# Reading a minibinder's interface with a GerMN domain protein

The target is a GerMN domain-containing protein from Cohnella cholangitidis, possibly just one domain of it: MGCCQGALEQLILGPQNSKDLHAVLTSDMKIEKLTPLADTVNVSLKHSDWEPKALVPAEMMEALVLTLTEATGLPQVRVVMNGDDSFLDSEQRSYDRPVTRPAYVNTLSR

The starting design is an 82-residue minibinder: SIIFAITGVDSLEEALELVEEALREALPDDEEIREEMLEITREFLEKIMKENGPFLVALMFYFRGKDGKKRSLTLLMLFSPS

Modelled complex:
């Protein structure tokens, strides 16, 4: 048993036998609609039914916003998740309005 | 933590090439961990390819680096398998 992940409880499987890899969280979100409008890319996502009431990790949302703003060149993202236009992340931030690209120094994108 | 954003990917082979490139940049000295991460990524992408995309795919890895410190790595990918 390595150490805990703090706020991220989960952990999803996969065959891991490395002493140094302790946990993996995976998620696939089907893009049902992606619409650029003005300075915002509006995206409707549907994800699998694992833990449908679990809060989305805040770090995942930060990565999602970074990725979509990189892909579209637009500075903001508006996300609807499984029809919920005001869902919460693990830090209790509501996604009821557009979110601006985060500023990170250790990111790589293509 | 380190975040990789990978876009414009429409095949499994292309996705894995980009992920491997990202892992080599983030973890240059940790070949065993990189190989394990890459295998996990392949298995997950193969599973979701059974459905038509496009997808936003997230993989978050939590591990101990060679310096003994706890680290995390997030890959987020726009994946449109065809």
């Amino acid at each position: 048993m390595g150490c805990c992940q703090g706020a991220l409880e989960q952990l999803i499987l996969g065959p891991q036998n490395s002493k140094d890899l302790h946990a993996v969280l995976t998620s696939d979100m089907k893009i049902e609609k992606l619409t650029p409008l003005a300075d915002t890319v509006n995206v409707s996502l549907k994800h699998s039914d694992w833990e449908p009431k679990a809060l989305v990790p805040a770090e995942m949302m930060e990565a999602l916003v970074l990725t979509l703003t990189e892909a579209t060149g637009l500075p903001q993202v508006r996300v609807v998740m499984n029809g919920d236009d005001s869902f919460l992340d693990s830090e209790q931030r509501s996604y009821d309005r557009p979110v601006t690209r985060p500023a990170y120094v250790n990111t790589l994108s293509r | 933590s380190i975040i990789f954003a990978i876009t414009g990917v429409d095949s499994l082979e292309e996705a894995l090439e980009l992920v491997e490139e990202a892992l080599r940049e983030a973890l240059p000295d940790d070949e065993e961990i990189r190989e394990e991460m890459l295998e996990i990524t392949r298995e997950f992408l193969e599973k979701i390819m059974k459905e038509n995309g496009p997808f936003l795919v997230a993989l978050m890895f939590y591990f101990r680096g060679k310096d003994g410190k706890k680290r995390s790595l997030t890959l987020l990918m726009l994946f449109s398998p065809s």

The binder's second strand pairs, backbone to backbone, with target residues D20 to I31. Its first strand pairs with target L108, its first and third strands lean on the target helix spanning E59 to A71, and its second helix covers target S18 to D28. All structures and binding effects here are computed estimates, still awaiting experimental confirmation.

## Round 1

Suppose we can afford only variants that improve binding. Does V9->I + A58->V + L59->I qualify?

Prediction: It doesn't; modelled binding falls sharply.

No reliable complex emerges. Binder V9 is a loop residue without steady target contact, but A58 and L59 lie in the pairing strand, against target M60 and T26 respectively. Branching beside the backbone might crowd this seam, though the three mutations cannot be separated.

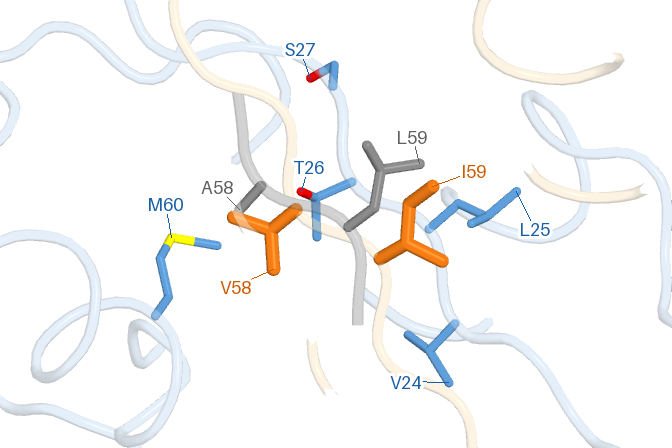
A58->V and L59->I near target T26, S27 and M60, with old side chains gray, new ones orange and target residues blue. Throughout, dashed lines are the polar contacts of just the one model drawn; the text follows the consensus of the predictions, so the two can differ.

## Round 2

Does Y62->A improve recognition of the target?

Prediction: No, computed recognition is much worse.

Binder Y62 rests on target A23 and makes backbone hydrogen bonds to H22 and A23. Alanine keeps only the H22 bond and leans on that residue. Binder I40 and F61 lose target V24, and I33 loses D20. Despite some new contacts, the pairing seems to settle less favorably in this sequence.

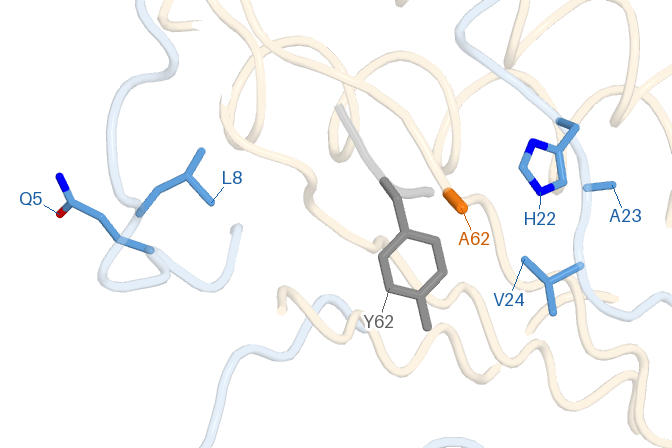
Y62->A beside target H22, A23 and V24.

## Round 3

What would you expect from A5->K + L18->Q + F55->L?

Prediction: Expect much weaker binding.

The complex becomes uncertain. Binder A5, in the first strand, sits against target T67, where a long, charged lysine may not fit. Binder L18 and F55 lie against target R110 and K30, so their replacements could contribute too.

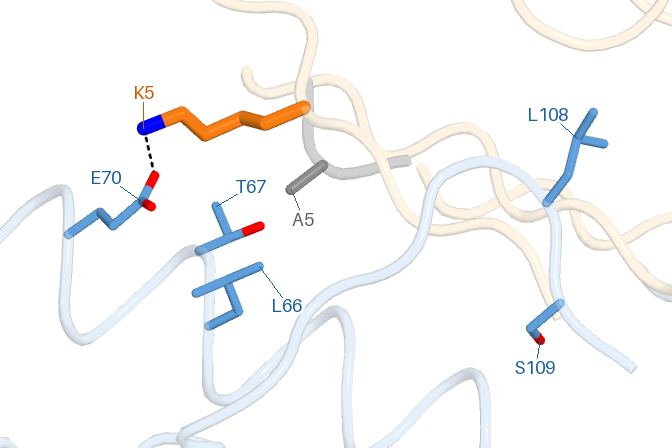
A5->K near target L66, T67 and L108.

## Round 4

Does A5->L reduce the binder's hold on the target?

Prediction: Yes, the modelled hold is greatly reduced.

This mutation alone leaves no dependable pose. Binder A5 touches target T67 while its backbone bonds to L108. Since uncharged leucine fares badly too, the likely problem is size: extra bulk could push the paired strands apart.

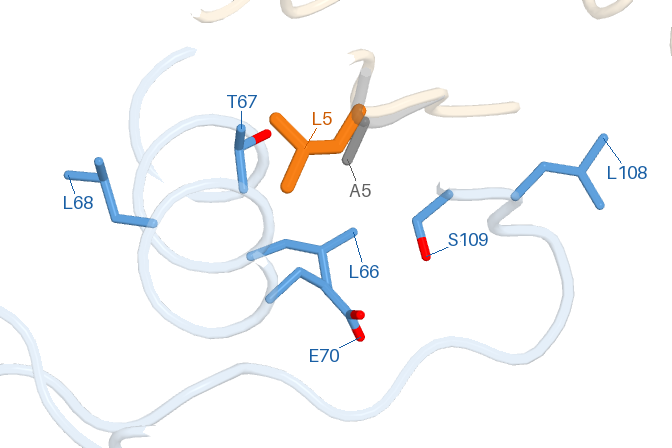
A5->L, overlaid on the earlier pose, near target T67 and L108.

## Round 5

If only gains in binding count, does A58->L qualify?

Prediction: It doesn't; computed binding drops steeply.

Again the binder cannot be placed reliably. Its A58 bonds to the backbone of target S27 and tucks its methyl group against target M60. Together with the valine in round 1, this suggests little spare room there.

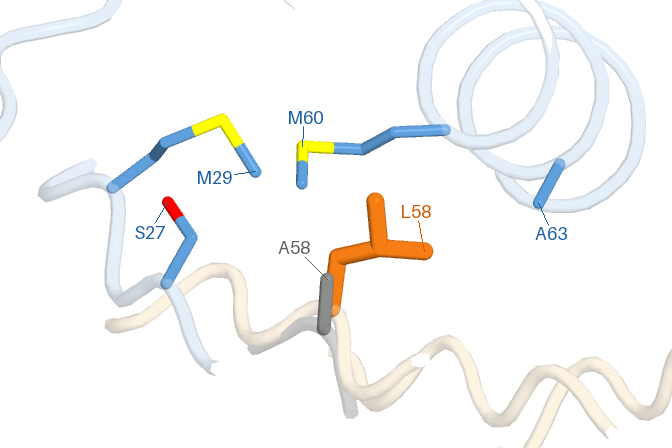
A58->L, overlaid on the earlier pose, near target S27, M29 and M60.

## Round 6

Does E43->Q + M60->Q + L76->F confer better recognition?

Prediction: No, modelled recognition worsens greatly.

No trustworthy pose remains. Binder M60 nestles among target L25, P57, E59 and M60, a largely nonpolar patch that may suit glutamine poorly. Binder L76 meets target A63, L64 and T67, where a rigid ring might clash. Binder E43 has no steady contact. Any of the three could matter.

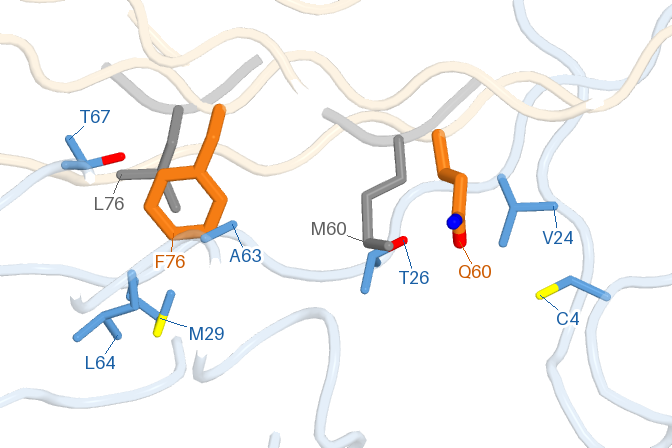
M60->Q and L76->F near target M29, A63, L64 and T67.

## Round 7

What should happen with I48->L + F61->W + L76->I?

Prediction: Expect a large loss of binding.

The mutations are conservative, yet the pose becomes unreliable. They reshape binder contacts with target D28 (position 48), L21 and V24 (61), and the helix around L64 (76). Staying hydrophobic is apparently insufficient; shape seems to matter somewhere among them.

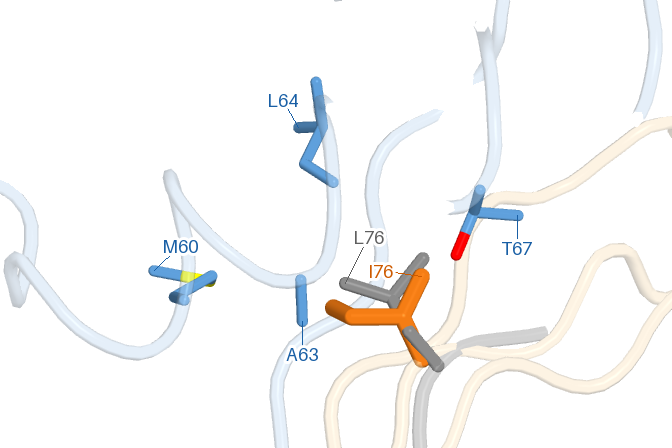
L76->I, overlaid near target M60, A63, L64 and T67.

## Round 8

May I ask whether F61->M loosens the hold?

Prediction: Yes, the computed hold is far weaker.

Binder F61 extends from the pairing strand onto target L21 and V24. With methionine, no convincing complex forms. A flat, rigid ring may fill this space, or brace the binder itself, better than a flexible chain.

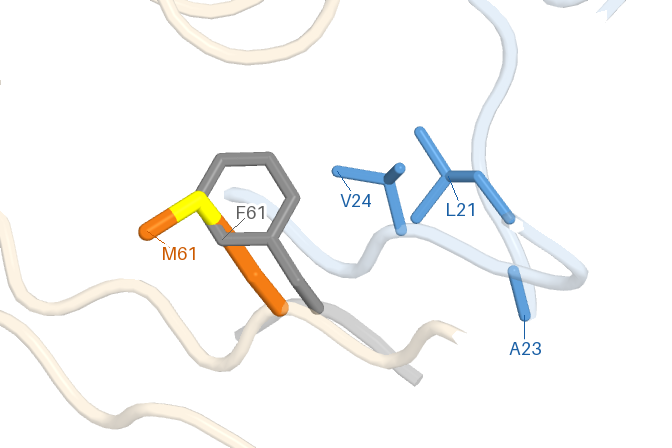
F61->M, overlaid on the earlier pose, near target L21, A23 and V24.

## Round 9

On a budget reserved for improvements, does L18->W + F61->E + Y62->V qualify?

Prediction: It doesn't; modelled binding goes far down.

The pose is again uncertain. Glutamate at binder 61 would put charge against nonpolar target L21 and V24, a plausible cost. But the binder side chains facing target R110 and A23 also change, so the cause is unresolved.

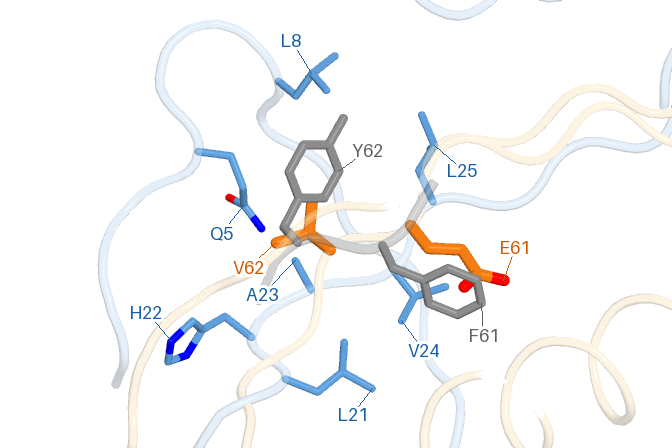
F61->E and Y62->V, overlaid on the earlier pose, near target L21, H22, A23 and V24.

## Round 10

Does F55->Y + K70->E + L76->M improve recognition?

Prediction: Yes, computed recognition improves greatly.

Binder Y55 keeps the contact with target K30. In the third strand, binder E70 hydrogen-bonds to target H22, where lysine had no steady partner. Binder M76 retains target A63, L64 and T67 and adds M29 and M60, plausibly because its unbranched chain can thread between them. Binder F44 also gains target L13. No single mutation can claim the credit, and all three enter the working design.

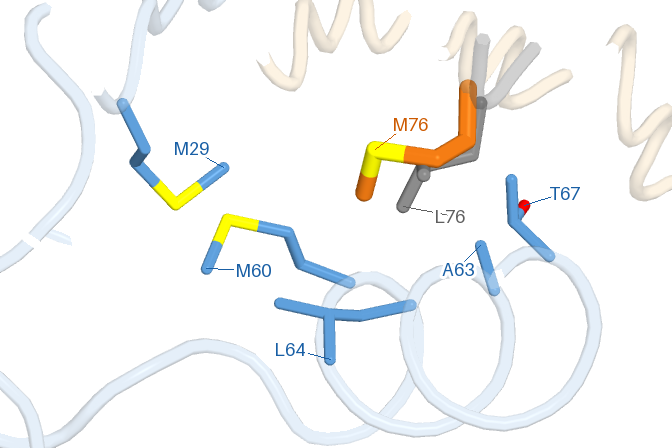
L76->M among target M29, M60, A63, L64 and T67.

## Round 11

What would you expect on applying E36->G + I40->M + L59->M?

Prediction: Expect far weaker binding than the working design's.

No reliable pose is found. In the binder's second helix, E36 hydrogen-bonds to target S18, and I40 touches L13, G14 and V24. Glycine may destabilize that helix, while the methionines could disturb the fit at target V24 and, for position 59, T26.

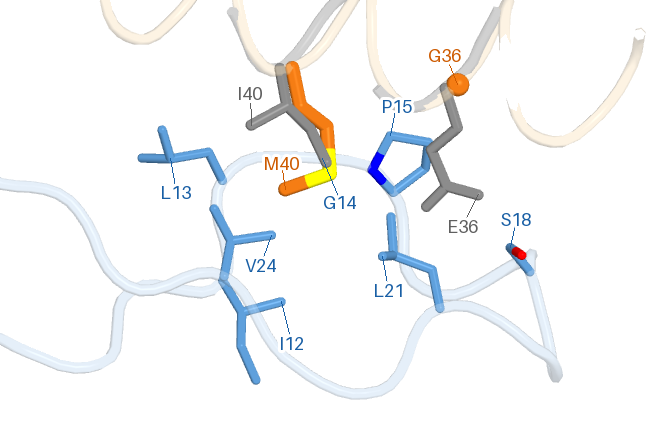
E36->G and I40->M, overlaid on the earlier pose, near target L13, S18, L21 and V24.

## Round 12

Does F63->R weaken the binder's grip?

Prediction: Yes, the modelled grip weakens greatly.

Binder F63 lies against target L21; arginine finds no steady partner. The binder shifts, its first strand losing target E59, A63 and T67 while gaining contacts at V105, N106 and L108. The ring on leucine probably helps keep the whole binder seated.

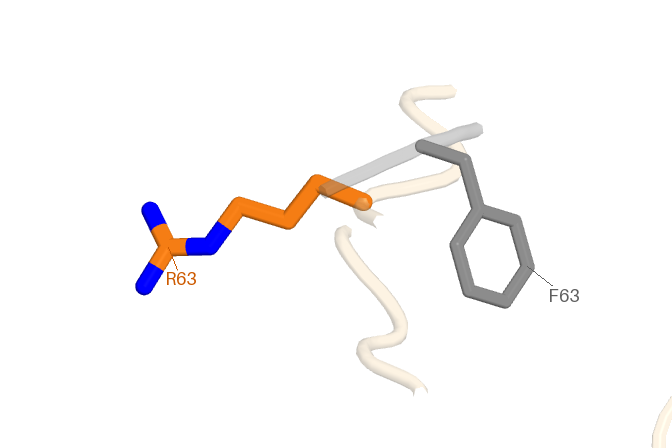
F63->R, with the old binder overlaid on the new pose and no target residue near enough to draw.

## Round 13

Only stronger binders make the cut. Does E36->K?

Prediction: It doesn't; computed binding is about flat.

Lysine at binder 36 loses the hydrogen bond to target S18 but still touches L21, and binder F44 loses target L13. Neither lost contact appears essential, and this helix position tolerates reversed charge. The working design keeps E36.

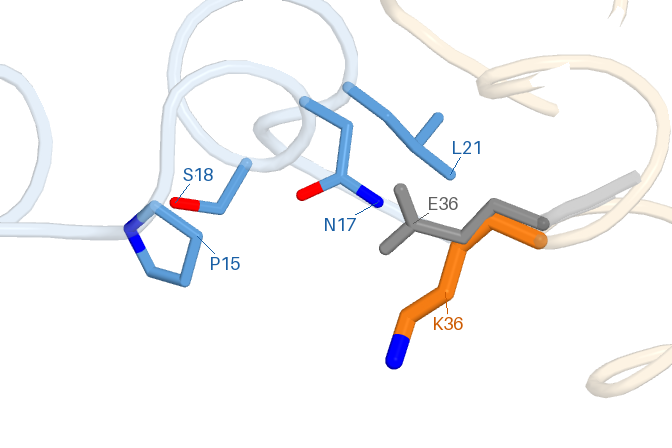
E36->K near target N17, S18 and L21.

## Round 14

Does E32->G + E36->D + L56->K sharpen recognition?

Prediction: No, modelled recognition deteriorates badly.

The complex cannot be placed with confidence. Binder L56 reaches into a hydrophobic pocket of target M29, I31, L45, L64 and L68, where burying lysine's charge should be costly. That is the leading suspect, although glycine and aspartate could also weaken the binder's second helix.

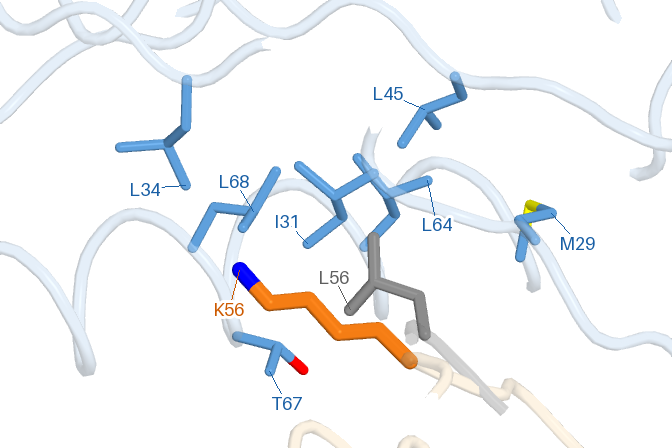
L56->K, overlaid on the earlier pose, among target M29, I31, L45, L64 and L68.

## Round 15

What do you expect from F44->E + P54->M + Y62->A?

Prediction: Expect substantially weaker binding.

The binder shifts. Its residue 44 leaves target L11, L13, T26 and S27 for P15, Q16 and L21, with hydrogen bonds to the Q16 and N17 backbone. Binder M54 loses proline's contacts with target I31, A62 only grazes H22, and the first strand loses A63, T67 and A71. The new polar bonds apparently cannot compensate.

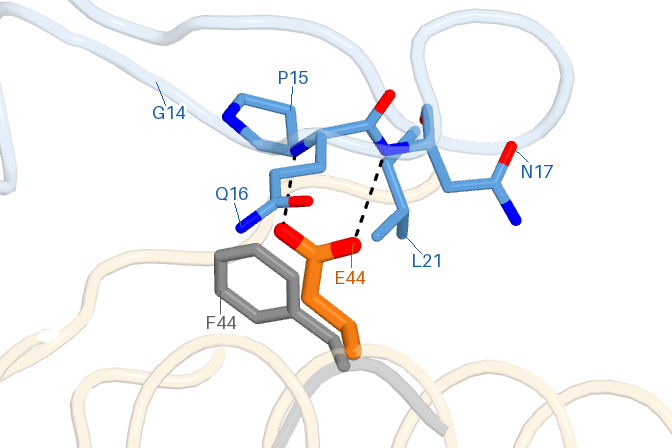
F44->E near target P15, Q16, N17 and L21, with the old binder overlaid on the new pose.

## Round 16

If I may ask, does E32->D reduce the hold?

Prediction: No, the computed hold is essentially unaffected.

Neither acid at binder 32, in the second helix, steadily touches the target, so shortening it plausibly matters little. Binder F44 again loses target L13 without evident cost. The working design keeps E32.

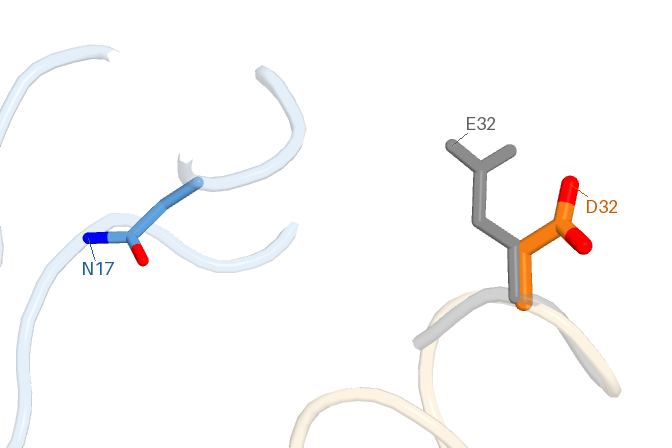
E32->D near target N17.

## Round 17

With room only for improvements, does Y62->A qualify in the current working design?

Prediction: It qualifies; modelled binding goes up.

This time alanine keeps both backbone bonds, to target H22 and A23, while giving up tyrosine's packing. Binder T7 gains a backbone bond to target R110 and T74 hydrogen-bonds to E59, though F44 loses L13. The only sequence differences from round 2 are round 10's mutations. Perhaps binder E70, bonding to target H22, steadies this end of the strand, but that is not isolated. A62 joins the working design.

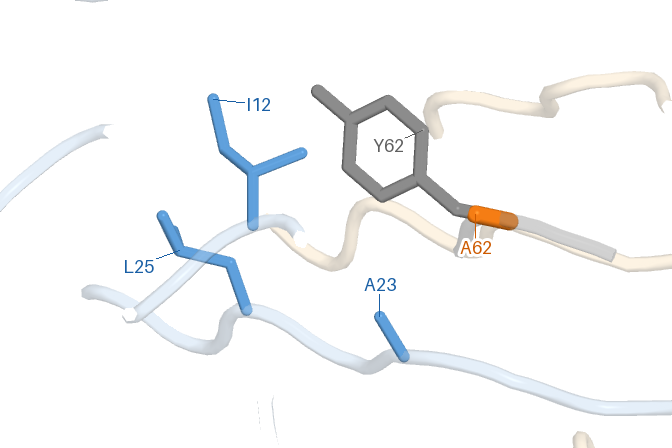
Y62->A near target I12, A23 and L25.

## Round 18

Does F44->R + I48->V + F79->I improve recognition?

Prediction: No; computed recognition is about the same.

The binder nevertheless shifts. Its R44 leaves target T26, S27 and D28 to hydrogen-bond with Q10 and the G14 backbone, and V48 moves from target D28 to Q10. Binder 79 has no steady contact either way. First-strand contacts move toward target V105, N106 and L108. Gains and losses seem to balance, and the working design is unchanged.

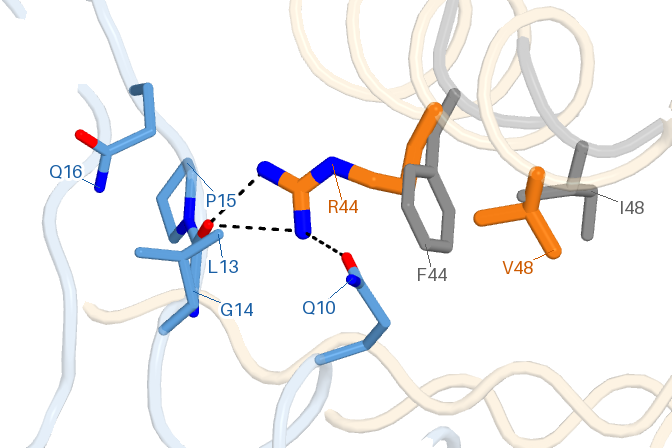
F44->R and I48->V near target Q10, L13 and G14, with the old binder overlaid on the new pose.

## Round 19

What would you expect from L18->D + V57->N + R64->V?

Prediction: Expect much weaker binding.

No dependable pose results. Binder L18 lies against target R110, V57 only brushes S27 and D28, and R64 bonds through its backbone to D20. Aspartate and asparagine may destabilize the binder's helix and strand, respectively, but the contacts do not single out a cause.

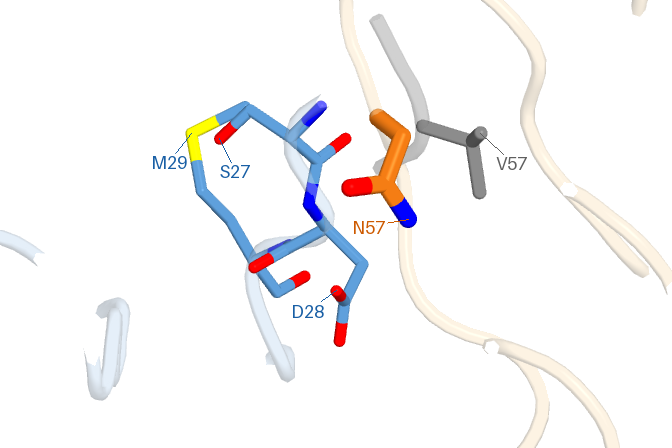
V57->N, overlaid on the earlier pose, near target S27, D28 and M29.

## The final design

The best design is round 17's, carrying F55->Y + Y62->A + K70->E + L76->M: SIIFAITGVDSLEEALELVEEALREALPDDEEIREEMLEITREFLEKIMKENGPYLVALMFAFRGKDGKERSLTLMMLFSPS

Its predicted binding is far better than the starting design's, and its interface is modelled with confidence.

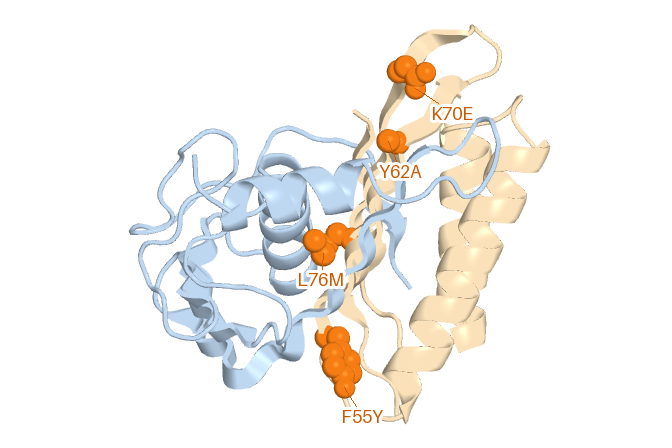
The final complex, with the target pale blue, the binder pale orange and side chains that differ from the start as orange spheres.

## What does this target want?

The predictions favor two backbone pairings: binder 54 to 64 along target D20 to I31, and binder 5 and 7 along target N106 to R110. Keep alanine at binder 5 and 58, where leucine alone is enough to lose a reliable pose. Keep phenylalanine at binder 61, over target L21 and V24, and at 63, over L21; avoid flexible or charged substitutes.

They also favor nonpolar side chains at binder 56, 60 and 76, facing the hydrophobic surface between the target's strand and helix, though that evidence comes from combined mutations. M76, Y55 and E70 are favored as a set, with binder E70 bonding to target H22. Alanine at binder 62 helps alongside that set and is strongly disfavored in the starting sequence.

Binder 32 and 36 tolerate the single changes tried, without predicted gain. Above all, the predictions favor preserving the paired strands, with small side chains where space seems tight and nonpolar ones where the target offers a pocket.